User: My target is a single-stranded DNA-binding protein from an unclassified Streptomyces, possibly just one domain of it.

Target: MNETLVTLVGNAATGVEFRETATGGMARFRFAVTPRRWDREKQLWADGHTSFYTVWAWRSLAWNLSGSVSIGEPLVVHGRLKVREEEREGQRRTSVDVEAVAVGHDLSRGTAAFRRLSKAEPSPAVQAGSADAERSPTERQEGVPALASAP

Starting minibinder, 94 residues: DEARREFRRAQRRVMRDLRRALRRAGIRNVTIDPLEPDGFPYDGELQESGDDDYDFDTPLVFQSRQFVLYIPPGVSPRTRRIVRRVVRRVLRRQ

Structure prediction before any mutation:
Amino acid sequence: MNETLVTLVGNAATGVEFRETATGGMARFRFAVTPRRWDREKQLWADGHTSFYTVWAWRSLAWNLSGSVSIGEPLVVHGRLKVREEEREGQRRTSVDVEAVAVGHDLSRGTAAFRRLSKAEPSPAVQAGSADAERSPTERQEGVPALASAP
Amino acid sequence: DEARREFRRAQRRVMRDLRRALRRAGIRNVTIDPLEPDGFPYDGELQESGDDDYDFDTPLVFQSRQFVLYIPPGVSPRTRRIVRRVVRRVLRRQ
Repeated sequence: MNETLVTLVGNAATGVEFRETATGGMARFRFAVTPRRWDREKQLWADGHTSFYTVWAWRSLAWNLSGSVSIGEPLVVHGRLKVREEEREGQRRTSVDVEAVAVGHDLSRGTAAFRRLSKAEPSPAVQAGSADAERSPTERQEGVPALASAP
Repeated sequence: DEARREFRRAQRRVMRDLRRALRRAGIRNVTIDPLEPDGFPYDGELQESGDDDYDFDTPLVFQSRQFVLYIPPGVSPRTRRIVRRVVRRVLRRQ
């Protein structure tokens, strides 16, 4: 298996577009990454060029993403990078896609409320992260969860 | 087809007008990325990122059906106000 795995840190550049398909949920959004670079002439950190990625998510991740992420929010995206050349109207275009494996809010830039996945399906409409979302003391589970050992 | 060509003409026009207006306003750290008419539903309302509460760590993002306009985090409140005004004026288009 020769997959290219990447971890990207940036911001959602669109809202999350969601569609239910025969194989489950499908979600997509544009993701912007702007590196910080040391500018030797000015002796300061400056923004480099912004790169845009199209992030795709499937099934439960698509549902959870649609209910969790709004435009502009800071994220960490981990997934499989795909770079394709396409022809559109006689022009070659490069698309840069990431099939997400995991997505989380970048807590170096703010806080996020975690809600455990329940049997009720999450709403695709995302509220701005509510401060009233519960933050219970996390009881960490030691060791490997027994449920994960039975696929 | 013909609808796709009309979409692209309108898209090129609005992006050109945005770039020109932002340049005239002295705004340089902006990226405008075209969006594809790929059939995902979007009701056409302009979406804007961020809170007006002077959050320095929030990017300024505008999403329409045709484009994304993006300015990385660290944008001053004055610059945010200028860009917002320019974007809305151009989109009101005559």

How does this design sit?

Expert: All structures and outcomes here are computed predictions, not measurements. The binder's V61, V68 and Y70, all on strands, cover a patch including the target's A13, A32, F52 and I71. The binder's D33, E36 and D38 form salt bridges with target arginines, while its loop residue F40 lies against the target's E17, R19 and R28. Each design modifies the best so far, the incumbent.

User: Before I order F40K with Q63M, does the pair hurt binding?

Expert: Yes, predicted binding suffers badly. Lysine loses F40's packing against the target's E17, R19 and R28, and those arginines may repel it. Methionine keeps Q63's contact with target T14 but loses its hydrogen bond to the G15 backbone. Either loss could matter.

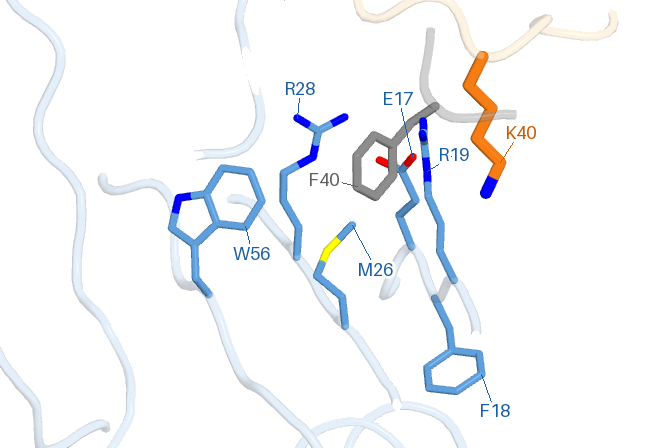
F40K near the target's E17, R19 and R28, with the old side chain gray, the new one orange and target residues blue. Only one of the repeated predictions is pictured each time, with dashes for its possible hydrogen bonds; the text goes by what most predictions agree on, which may be fewer bonds.

User: Any binding benefit from V61T with V68S?

Expert: None, they are a predicted liability. T61 keeps target I71 but loses A13, and S68 only grazes the target's A13 and T14, where valine rests on A13 and F52. The binder's Y70 also loses its hydrogen bond to target N11. Hydroxyl groups probably suit this nonpolar patch poorly.

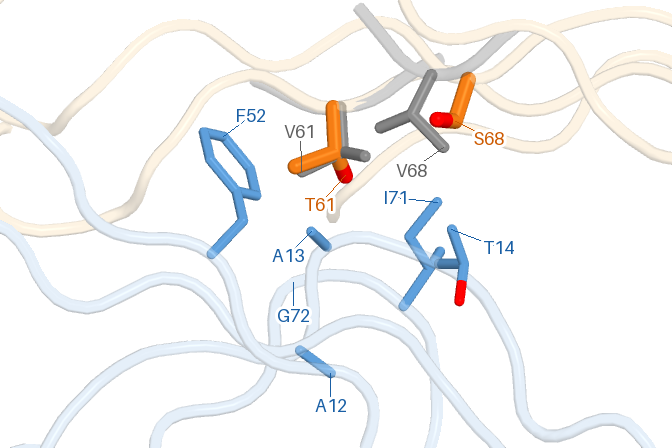
V61T and V68S beside the target's A13, F52 and I71.

User: Should I worry about R8K, L35P and E48L together?

Expert: Yes, binding is predicted to worsen. On the first helix, K8 loses the salt bridge to target E89, though crowding with target arginines also eases. Proline removes a faint loop contact with target R30 and may constrain the backbone, as neighbouring E36 trades target R93 for R30. Position 48 only brushes target I71 either way.

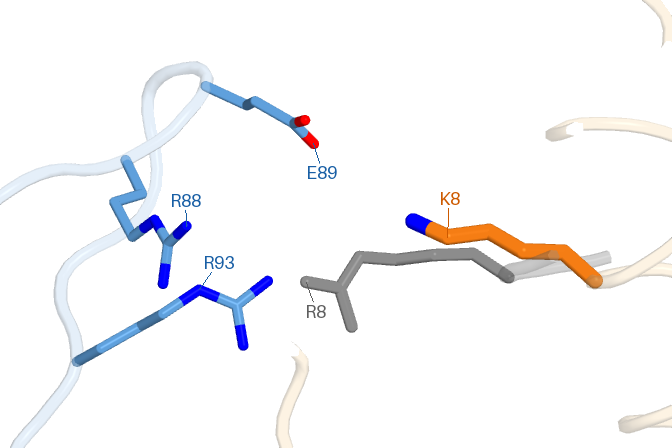
R8K with the target's R88, E89 and R93.

User: Do E48Q, V68I and Y70H strengthen the binder's hold?

Expert: No, predicted binding gets much weaker. The binder cannot be placed reliably, so its new contacts are unknown. In the incumbent, Y70 nestles among the target's N11, A32, T50 and F52. The smaller histidine may fill that space poorly, though the other substitutions could contribute.

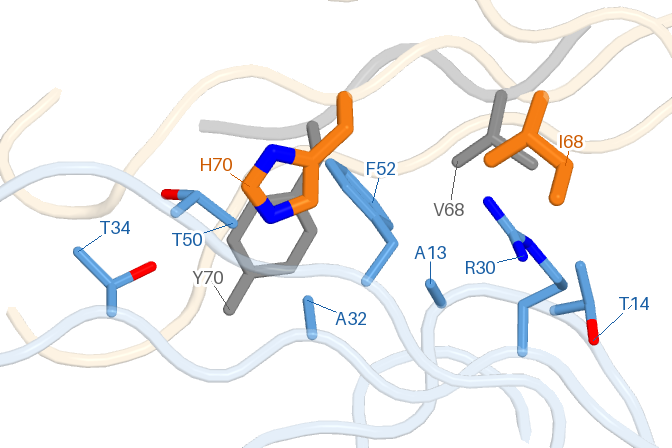
Y70H and V68I near the target's A13, A32, T50 and F52.

User: What is the net effect of D43S with S49A?

Expert: A net gain in predicted binding, making this the incumbent. On the second strand, A49 settles against target I71, which serine only skims, plausibly a better nonpolar match. Loop position 43 has no lasting contact before or after, but nearby F40 now reaches target W56. Neither substitution earns the credit alone.

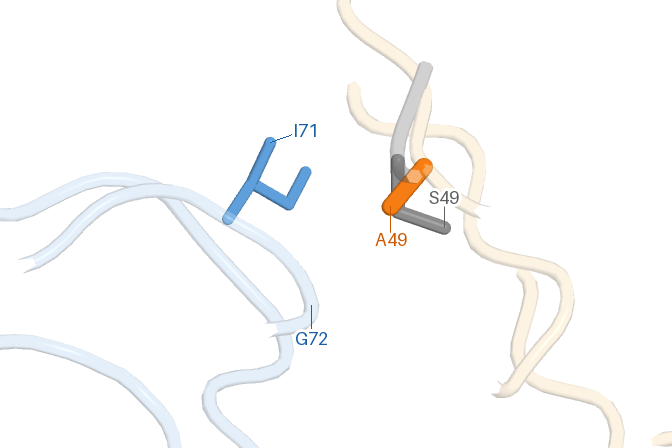
S49A beside the target's I71 and G72.

User: Do V61A and Y70Q compromise binding relative to that incumbent?

Expert: Yes, severely, in the prediction. No dependable arrangement of the complex emerges. V61 normally covers the target's A13 and I71, and Y70 the area around target F52, so a shorter side chain and a missing ring probably remove too much packing surface.

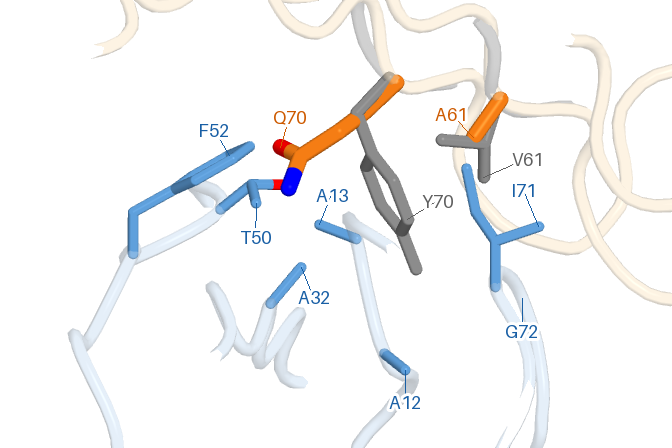
Y70Q and V61A laid onto the earlier design's pose, near the target's A13, F52 and I71.

User: Before I order R4F, Q47K and Q63R, do they hurt binding?

Expert: No, they are predicted to be essentially neutral, so the incumbent stays. Helix residue F4 leans on the target's R88 and E89, but the binder's R8 and E36 lose salt bridges there. R63 pairs with target E17, yet approaches the positive R28 and loses the G15 hydrogen bond. K47 makes no lasting contact. Gains and losses seem to cancel.

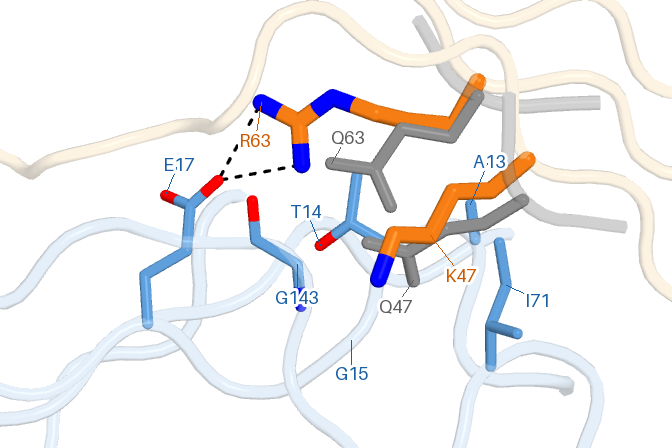
Q63R and Q47K near the target's T14, G15, E17 and I71.

User: Any benefit from P34Q, F40L and Y70L?

Expert: None, they are a large predicted liability. Q34 loses a backbone hydrogen bond to target R30. L40 keeps the target's E17, R19 and R28 but no longer reaches F18, M26 or W56, and L70 only grazes the tyrosine's site. Being hydrophobic may be insufficient where broad aromatic rings fit.

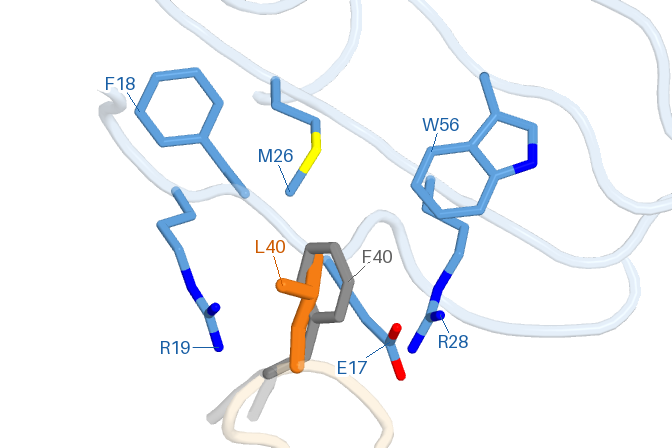
F40L among the target's E17, F18, R19, M26, R28 and W56.

User: Should D38Y with D57Q worry me?

Expert: Yes, binding is expected to worsen. Loop residue 38 exchanges its salt bridge with target R28 for a hydrogen bond to R88. Position 57 stays in marginal contact around target R109, so the lost charge pair is the likelier cause.

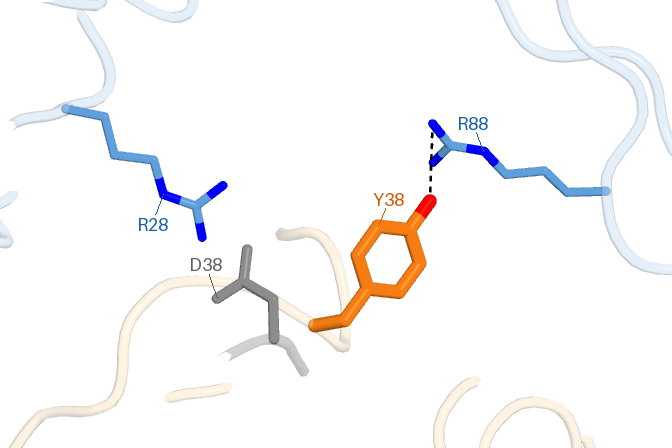
D38Y with the target's R28 and R88.

User: Do N29W and E36Q strengthen the hold?

Expert: No, modelled binding gets weaker. Both sit in loops. Tryptophan gives up a hydrogen bond to target D47 and finds no stable partner. Glutamine resembles glutamate in size but, being neutral, cannot keep the salt bridges to the target's R88 and R93.

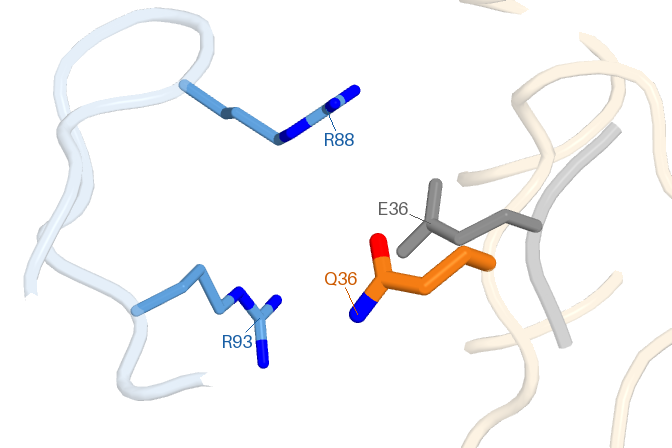
E36Q with the target's R88 and R93.

User: What is the net effect of L35Q with D57P?

Expert: A net loss in predicted binding. The incumbent's L35 rests against target R30, which glutamine only brushes. The binder's D38 also loses target R28, and its F40 loses target W56, suggesting a disturbance along that loop. Position 57 still just skims target R109.

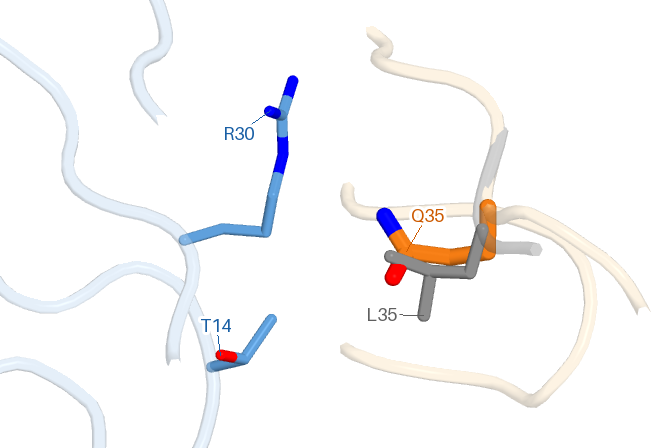
L35Q beside the target's T14 and R30.

User: Do D33E and Q47R compromise binding?

Expert: No, they are a predicted improvement and join the incumbent. On the first strand, E33 keeps aspartate's salt bridge to target R30 and its packing against F52. R47, like glutamine, only grazes the target's G15 and I71, while the binder's V68 loses target F52. These contacts do not explain the gain.

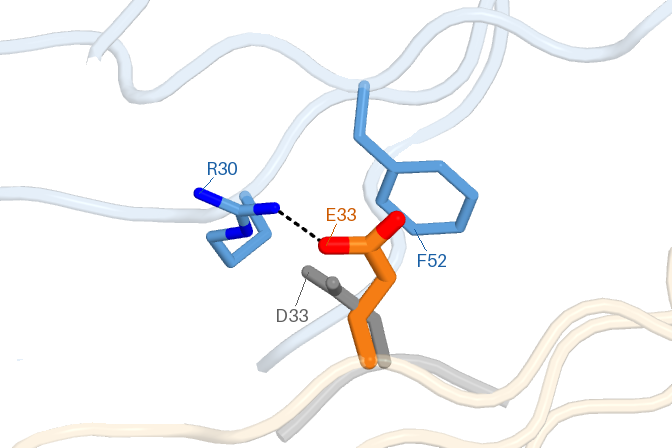
D33E with the target's R30 and F52.

User: Before G26R, T31S and P37L go on the order sheet, do they hurt binding?

Expert: No, they are predicted to help, and all are carried forward. Position 26 still has no lasting contact, and S31 meets target F52 as threonine does. L37 loses a backbone hydrogen bond to target R28, while the binder's F40 gains target A27. Removing proline might let the loop settle differently, but that is conjecture.

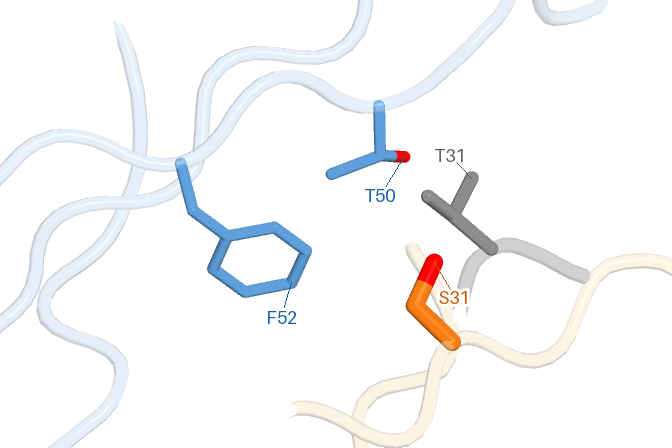
T31S near the target's T50 and F52.

User: Any binding benefit from Y42F with A49L?

Expert: None, predicted binding falls. Without its hydroxyl, loop residue 42 keeps the target's T14, E17 and R28 but loses R30. L49 adds target G72 to I71, yet the binder's R47 loses the packing against target G15 and the E17 salt bridge it has in the incumbent. The missing hydroxyl or the added bulk could be responsible.

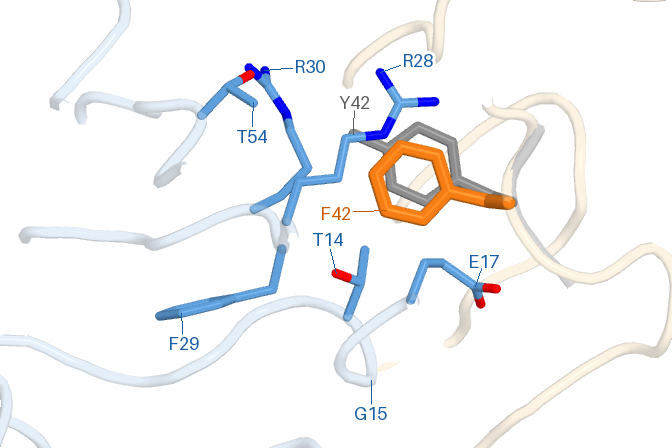
Y42F among the target's T14, E17, R28 and R30.

User: Should I be worried about P34W with A49I?

Expert: Yes, binding is predicted to worsen sharply. I49 still meets target I71, but the binder shifts, and W34 brushes target F52 instead of R30. The binder's E33 and D38 lose their salt bridges to the target's R30 and R28. Either bulkier side chain might force that move.

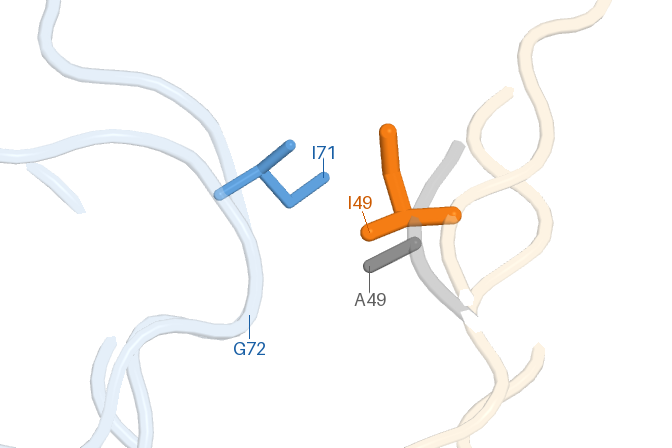
A49I beside the target's I71 and G72.

User: Which design is best overall?

Expert: The one carrying G26R, T31S, D33E, P37L, D43S, Q47R and S49A. Its interface is confidently modelled, and it is predicted to bind far better than the start.

Final sequence: DEARREFRRAQRRVMRDLRRALRRARIRNVSIEPLELDGFPYSGELREAGDDDYDFDTPLVFQSRQFVLYIPPGVSPRTRRIVRRVVRRVLRRQ

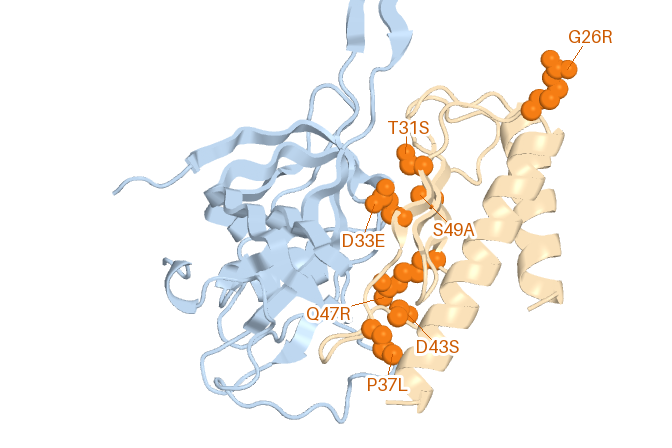
The final complex, target pale blue and binder pale orange, with side chains that differ from the start as orange spheres.

User: What does this target want from a binder?

Expert: The predictions favor aromatic rings at binder positions 40 and 70: phenylalanine against the target's R19, R28 and W56, and tyrosine over its A32 and F52. They favor valines at binder positions 61 and 68 and a small alanine at 49, covering the target's A13 and I71. Acidic side chains at binder positions 33, 36 and 38 complement the target's R30, R88, R93 and R28, with the binder's L35 and Y42 adding packing against R30.

Because substitutions come in groups, each preference is an inference. On that basis, the predictions argue against replacing those rings, making the valines smaller or polar, neutralizing the paired acids, or adding bulk at binder positions 34 and 49.